Interviewer: The target is a DUF2190 domain-containing protein from Corynebacterium.

Target sequence: MFSNPARDYYQPGTDLTARATTTITGKTFVSISGPRTGGSIQVTTCNGTTPIIGVAKYDTNQGGLVGVARGAARILTITAGEAITAGQAVTSNQDGQVIPATEGQQIAGWAIDNATPGEDALISLAH

Starting minibinder sequence: GISKQELWDIFDQDVNPKLFKEFQERAEELDKEGYTDDEHYSLLERAALQVYEKYKGTEKLKNQ

Predicted complex (target, then binder):
Amino acid sequence: MFSNPARDYYQPGTDLTARATTTITGKTFVSISGPRTGGSIQVTTCNGTTPIIGVAKYDTNQGGLVGVARGAARILTITAGEAITAGQAVTSNQDGQVIPATEGQQIAGWAIDNATPGEDALISLAH
Amino acid sequence: GISKQELWDIFDQDVNPKLFKEFQERAEELDKEGYTDDEHYSLLERAALQVYEKYKGTEKLKNQ
């Protein structure tokens, strides 16, 4: 008998419920900001170099609950921090906004349309 | 039943800010009661569904 399975702790294809450790603007990338507390995942805005876990679904004050959209095959709106050209691999800037990726940067996904700075970009997530 | 996408169309922070705030308040209540994400609904989706059911069929869902 085997009794030690690896199990989904959070179901794939669902948003995560997280606790914002700082004020978060919706449509920006977020990263884990500490261990779970009270059973809640903790997140803050991705600073460009912290590993991306997903996209904040709406504006949330520090200490509030925020929905985190994640997972490959999802196409999401994410605020462009720079001009985006359809087909570009993208990453996060220091404010969690999507920008074109350059060599050595983490790849958050690919743009499926053009966007100008400040516009919502349409991004197909890598994971 | 209402789809998750339809729920998020209703509980859109920009389109229905008053309903969105009520959803946030309900989510905090569920968190304090010990609810967590489950295989069908996240805690947040559960909060949105409960507010939707509270106002289903009323004029509150028609106002933005």
């Amino acid at each position: 008998m085997f009794s030690n399975p690896a199990r989904d702790y959070y179901q794939p294809g669902t948003d995560l419920t997280a606790r914002a450790t700082t004020t978060i603007t919706g449509k920006t990338f977020v990263s884990i900001s500490g261990p779970r507390t009270g059973g809640s995942i903790q997140v803050t805005t991705c600073n460009g170099t912290t590993p991306i876990i997903g996209v904040a679904k709406y504006d949330t004050n520090q200490g509030g609950l925020v929905g985190v959209a994640r997972g490959a095959a999802r196409i999401l709106t994410i605020t462009a921090g720079e001009a985006i050209t359809a087909g570009q691999a993208v990453t996060s800037n220091q404010d969690g906004q999507v920008i074109p990726a350059t060599e050595g940067q983490q790849i958050a996904g690919w743009a499926i349309d053009n966007a100008t700075p400040g516009e919502d970009a349409l991004i197909s997530l890598a994971h | 039943g209402i789809s998750k996408q339809e729920l998020w169309d209703i509980f859109d922070q920009d389109v229905n800010p008053k309903l969105f705030k009520e959803f946030q308040e309900r989510a905090e209540e569920l968190d304090k009661e010990g609810y967590t994400d489950d295989e069908h609904y996240s805690l947040l989706e559960r909060a949105a569904l409960q507010v939707y059911e509270k106002y289903k069929g009323t004029e509150k869902l028609k106002n933005q």

Designer: All structures and binding changes here are computed predictions, not experimental observations.

Interviewer: The first trial is E39Y on the binder. What happens?

Designer: E39 sits in a loop and rests against the target's Q11. The edit is expected to help, so it becomes part of the parent sequence, the best design so far, on which each trial builds. Tyrosine keeps the contact with Q11 and also reaches the target's D8 and Y10, while binder T36 now meets target G39. The broad ring probably covers this target loop better than glutamate does, and it removes a negative charge near D8.

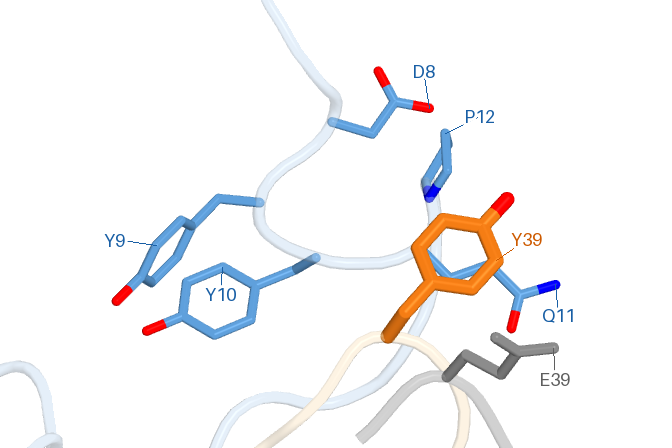
E39Y is shown with the old side chain in gray, the new one in orange, and target residues D8, Y9, Y10, Q11 and P12 in blue. Here and below, any dashes link polar atoms that lie close in one sampled model; the text goes by what most predictions agree on, which may be fewer bonds.

Interviewer: What about L44M, in the binder's third helix?

Designer: L44 lies against the target's T17 and V66, and its backbone hydrogen-bonds to T17. Methionine is expected to hurt badly, so leucine stays. M44 holds on to T17 but trades V66 for target Y58 and L65. Binder T36 loses target G39, and binder Y39 loses target Y10. A longer, more flexible chain may fit less snugly and shift the neighboring binder loop.

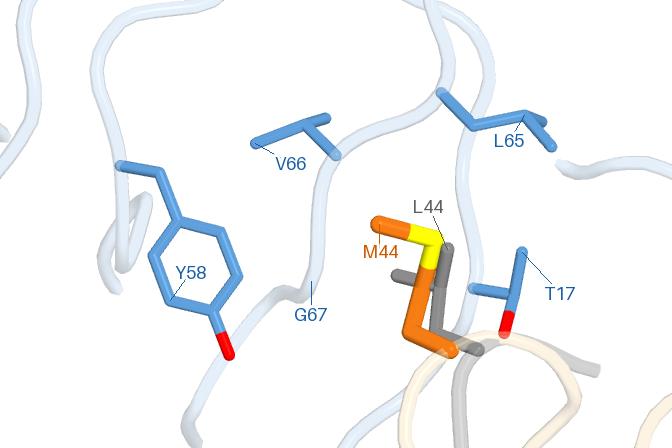
L44M is shown with target residues T17, Y58, L65, V66 and G67.

Interviewer: How does Q24I fare?

Designer: Q24, in the binder's second helix, only grazes the target's Y58 and D59. Isoleucine is expected to help, and it joins E39Y in the parent sequence. I24 settles against Y58, plausibly because a branched hydrocarbon suits an aromatic ring better than a polar amide does. Binder F23 loses its contact with that ring, but binder W8 now touches target K57 and Y58 and hydrogen-bonds to target D15, which may contribute too.

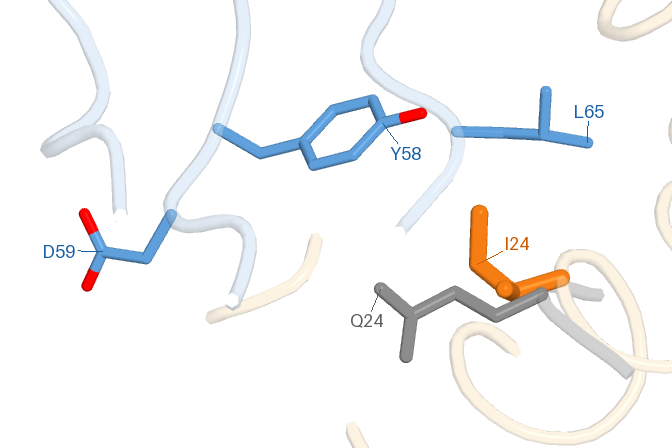
Q24I is shown with target residues Y58, D59 and L65.

Interviewer: What does Q13K do?

Designer: From a binder loop, Q13 touches the target's Y58 and D59 and hydrogen-bonds to the D59 backbone. The edit is expected to hurt and is dropped. Lysine loses the bond and only brushes D59. Opposite charges might seem a natural match, but the glutamine amide apparently fits that backbone in a way lysine cannot replace.

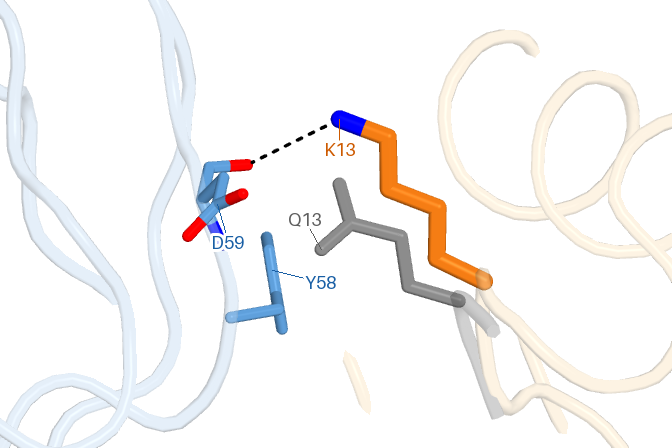
Q13K is shown with target residues Y58 and D59.

Interviewer: And E45T, in the third helix?

Designer: The binder's E45 sits close to the target's D15, negative beside negative. Threonine is expected to hurt, so the parent sequence keeps glutamate. T45 makes no lasting target contact, though binder T36 gains a hydrogen bond to the backbone of target G39. Both that bond and the removal of a like charge look favorable, so the contacts don't explain this result.

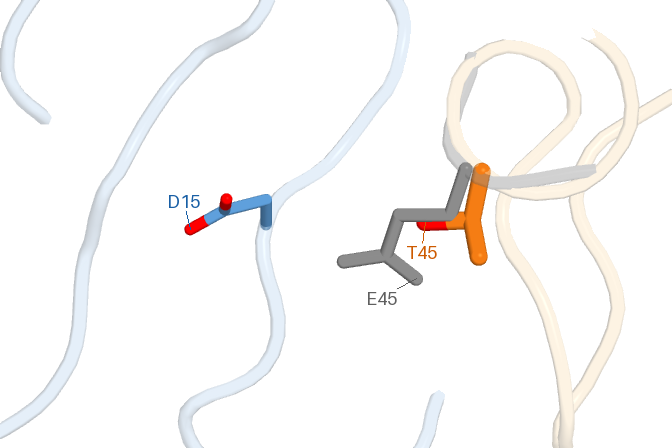
E45T is shown with target residue D15.

Interviewer: What comes of L43K?

Designer: L43, also in the binder's third helix, leans on the target's T17 and hydrogen-bonds to it through the backbone. This edit is expected to hurt and is left out. Lysine preserves those contacts and adds a hydrogen bond to target S40, but binder Y39 loses target Y10. The new bond may not repay the cost of drawing a charged group partly out of water.

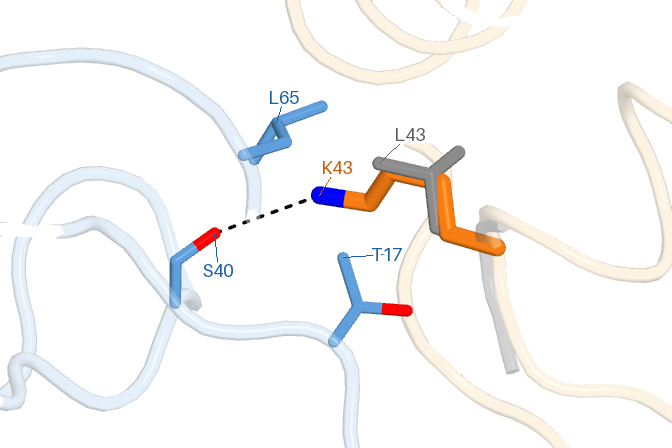
L43K is shown with target residues T17, S40 and L65.

Interviewer: How does L44M do now that the parent sequence includes Q24I?

Designer: Here the binder's L44 touches the target's T17 and has its backbone hydrogen bond to it. Methionine is again expected to hurt severely and is discarded. This time the binder has no reliable predicted placement, so there are no new contacts to interpret. A penalty in both backgrounds suggests that methionine itself fits poorly.

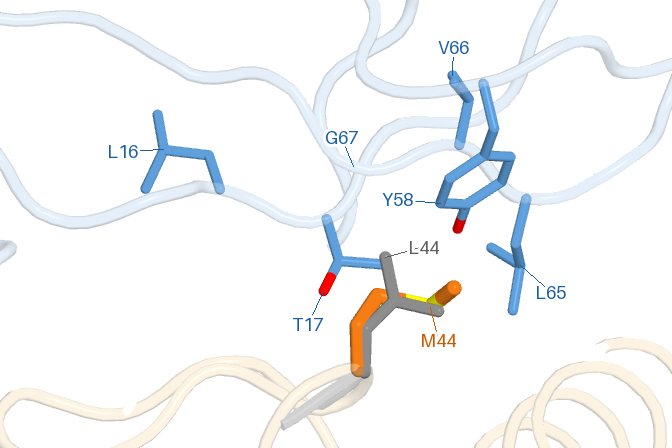
L44M is shown with target residues L16, T17, Y58, L65, V66 and G67.

Interviewer: What is the prediction for E28Q?

Designer: E28, in the binder's second helix, forms a salt bridge with the target's R19 and touches its L65. The edit is expected to make little difference, and the parent sequence stays as it is. Glutamine loses the bridge and only skims L65. Meanwhile binder D31 picks up L65, and binder Y39 forms a backbone-to-backbone hydrogen bond with target Q11. These gains may offset the loss, or the bridge may contribute little.

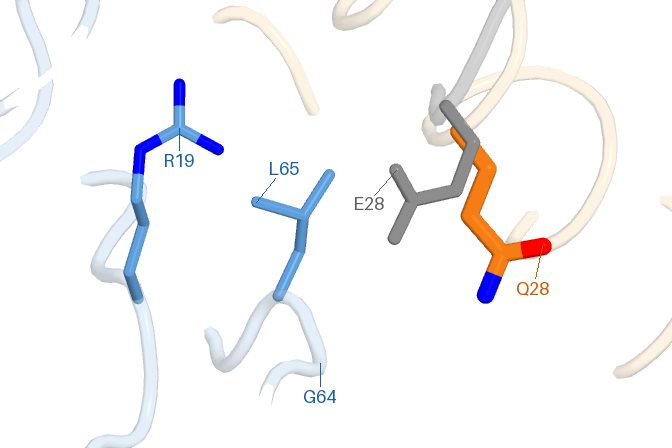
E28Q is shown with target residues R19, G64 and L65.

Interviewer: And its neighbor, with A27E?

Designer: The binder's A27 makes only glancing contact with the target's L65. Glutamate is expected to hurt a great deal, so alanine remains. E27 lies against L65 and hydrogen-bonds to target Y58. Binder F23 also regains Y58, and binder L44 meets target G67. The added contacts don't account for the drop, but a larger, charged group may be costly beside this largely nonpolar patch.

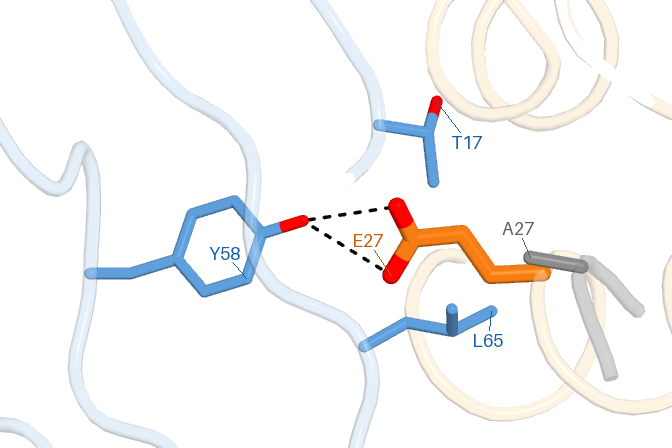
A27E is shown with target residues T17, Y58 and L65.

Interviewer: What happens with L44E?

Designer: The binder's L44 starts against the target's T17, with its backbone bonded there. Glutamate is expected to hurt and isn't kept. It retains those contacts, touches target G67, hydrogen-bonds to target Y58 and forms a salt bridge with target K57. However, it also sits near the negative charge of target D15. Binder F23 gains Y58, but binder W8 loses D15 and Y58, and binder T36 loses target G39. Repulsion and these losses probably outweigh the new polar interactions.

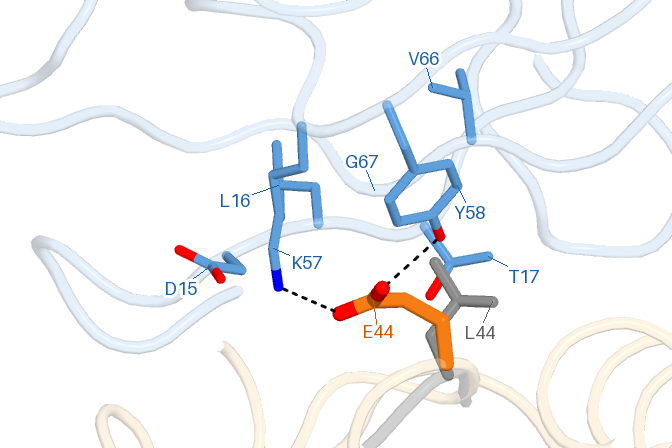
L44E is shown with target residues D15, T17, K57, Y58 and G67.

Interviewer: How about F20N, in the second helix?

Designer: The binder's F20 rests against the target's Y58. Asparagine is expected to hurt greatly, and the edit is set aside. The prediction gives no trustworthy arrangement of the complex. My inference is that a small polar amide cannot replace the broad nonpolar surface that phenylalanine offers the tyrosine ring.

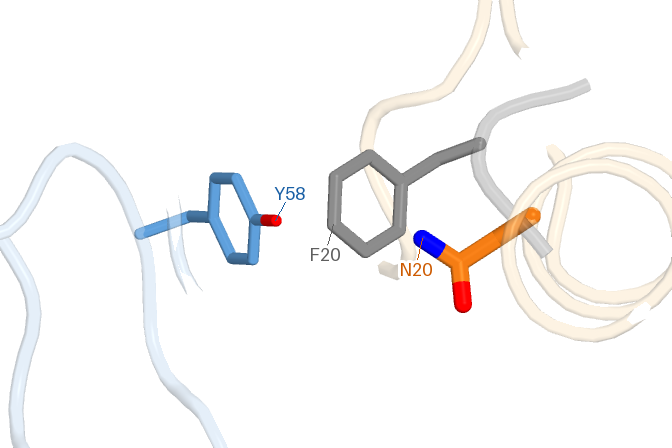
F20N is shown with target residue Y58.

Interviewer: What does L44N give?

Designer: It replaces the binder leucine that touches and backbone-bonds to the target's T17. It is expected to hurt substantially, so the parent sequence is unchanged. Asparagine keeps the T17 contacts and hydrogen-bonds to target Y58. Binder F23 gains Y58 and binder D37 gains target L16, but binder W8 and Q13 both come off Y58, and W8 loses its bond to target D15. Asparagine is close to leucine in size, which suggests that nonpolar character matters here as well as shape.

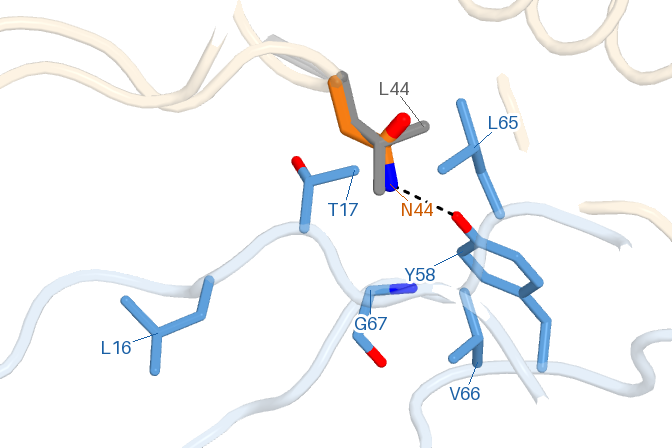
L44N is shown with target residues L16, T17, Y58, L65, V66 and G67.

Interviewer: What about Q13S?

Designer: The binder's Q13 lies along the target's Y58 and D59, bonded to the D59 backbone. Serine is expected to hurt, so glutamine stays. S13 has no stable contact with the target. It can form hydrogen bonds but is probably too short to reach. Taken with the lysine trial, this suggests the position needs both glutamine's length and its amide.

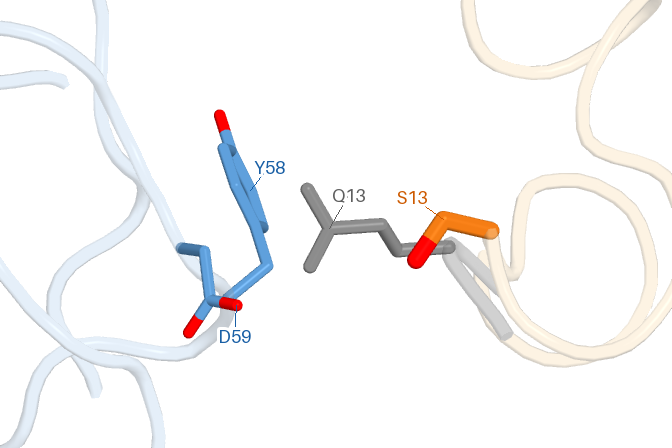
Q13S is shown with target residues Y58 and D59.

Interviewer: And L44F?

Designer: The binder's L44 still has its contact and backbone bond with the target's T17. Phenylalanine is expected to hurt sharply and is not carried forward. The binder's position becomes too uncertain to read contacts from. The rigid ring may be too bulky, and, as with methionine, being hydrophobic doesn't seem to be enough.

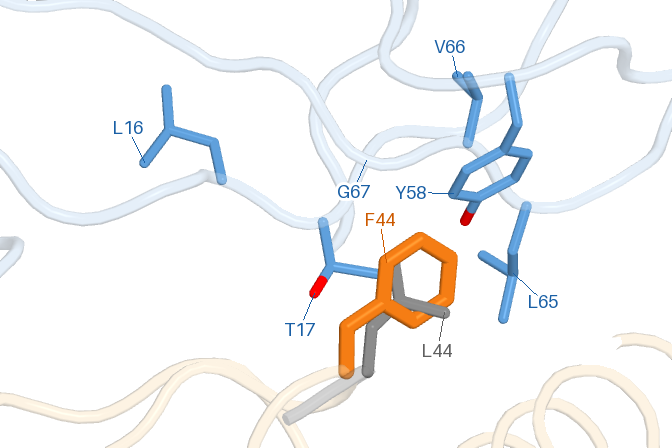
L44F is shown with target residues L16, T17, Y58, L65, V66 and G67.

Interviewer: How does S42L turn out?

Designer: S42, in the binder loop before the third helix, just brushes the target's D15 and T17. Leucine is expected to hurt heavily and is dropped. It only grazes T17, while contacts around it change. Binder H40 meets target G39 and S40, and binder Y41 meets target Y10. Binder T36 loses G39, and binder D37 loses Y10 and its hydrogen bond to the T17 backbone. The nonpolar bulk seems to rearrange the loop while adding little of its own.

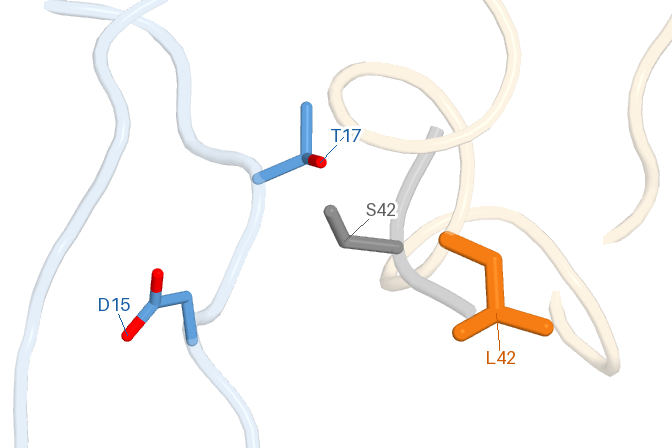
S42L is shown with target residues D15 and T17.

Interviewer: What is predicted for A27R?

Designer: The binder's A27 is only lightly in touch with the target's L65. Arginine is expected to hurt badly, so alanine is retained. No dependable model of the complex emerges. Since either charge is strongly disfavored, the likely problem is size or charge of any sign at this spot.

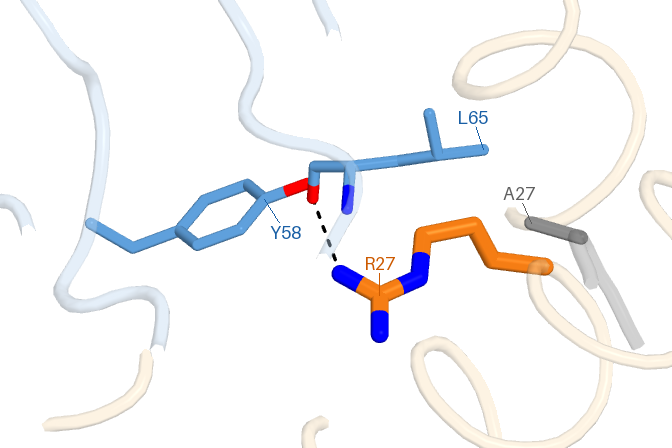
A27R is shown with target residues Y58 and L65.

Interviewer: What about S42N?

Designer: The binder's S42 again starts with faint contact to the target's D15 and T17. Asparagine is expected to help, and it enters the parent sequence. N42 hydrogen-bonds to the D15 backbone. Binder T36 gains a bond to the backbone of target G39, and binder Y39 pairs backbone to backbone with target Y9. Binder W8 loses its bond to D15, and binder L43 its backbone bond to T17. The amide probably reaches a partner that serine falls short of and leucine's side chain cannot bond with.

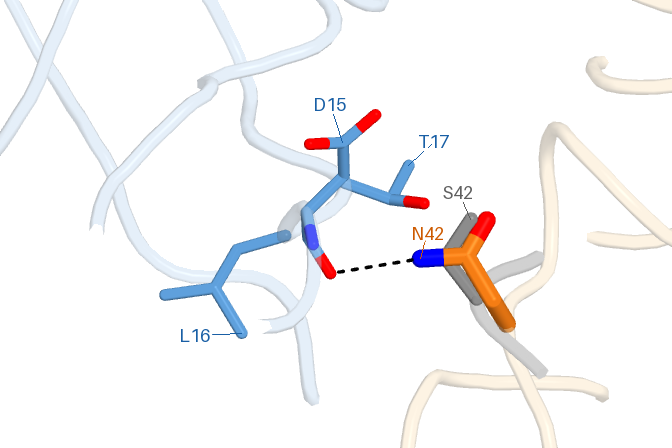
S42N is shown with target residues D15, L16 and T17.

Interviewer: And D38E, in the same loop?

Designer: The binder's D38 makes marginal contact with the target's Y9 and Y10. Glutamate is expected to hurt, so aspartate stays. E38 has the same charge and skims the same tyrosines, and the contacts offer no explanation.

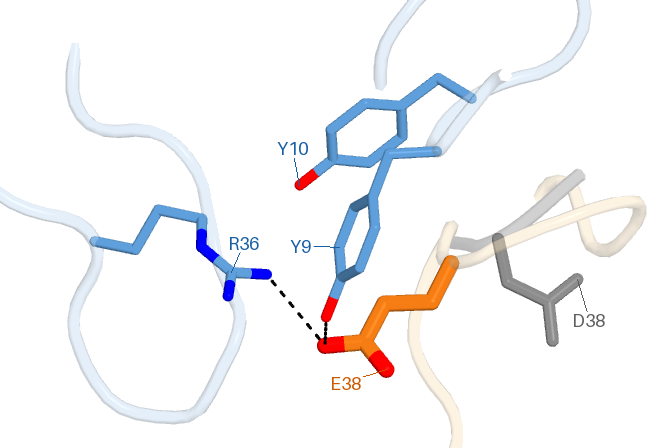
D38E is shown with target residues Y9, Y10 and R36.

Interviewer: Which design comes out best overall?

Designer: The one carrying Q24I/E39Y/S42N. Together these edits are expected to help greatly relative to the starting design, and the interface is predicted with confidence.

Final sequence: GISKQELWDIFDQDVNPKLFKEFIERAEELDKEGYTDDYHYNLLERAALQVYEKYKGTEKLKNQ

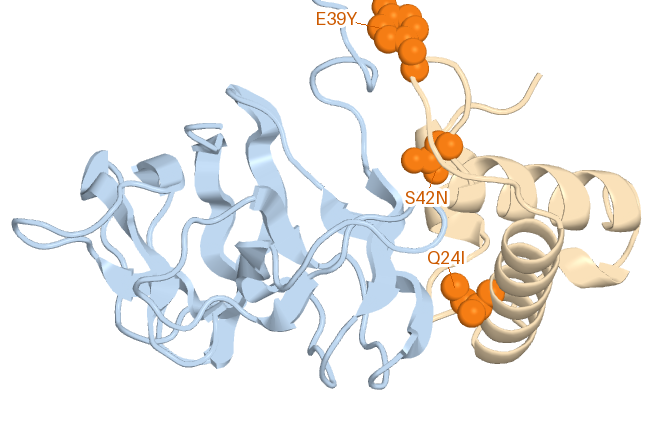
The whole final complex is shown with the target in pale blue, the binder in pale orange, and the Q24I/E39Y/S42N side chains as orange spheres.

Interviewer: So what does this target want from a binder?

Designer: The predictions favor aromatic and branched nonpolar side chains around the target's Y58, supplied by binder W8, F20 and I24. They also favor glutamine at binder position 13, reaching the backbone of target D59. At the target's T17 they favor binder L43 and L44, with binder D37 adding hydrogen bonds. Position 44 is especially selective, with leucine preferred to methionine, phenylalanine, asparagine and glutamate.

In the binder loop, they favor an aromatic ring at 39 to cover the target's D8, Y10 and Q11, and a short amide at 42 to bond with the backbone of target D15. Binder E28 and D31 pair with target R19, although the charge at 28 appears dispensable.

They disfavor large charged residues at binder position 27, a small polar residue at 20, leucine at 42 and lysine at 43. They also prefer leaving binder D38 and E45 alone, for reasons the contacts don't reveal. Above all, an extra hydrogen bond or salt bridge is not predicted to make up for replacing a well-fitted nonpolar side chain near the target's T17, Y58 and L65.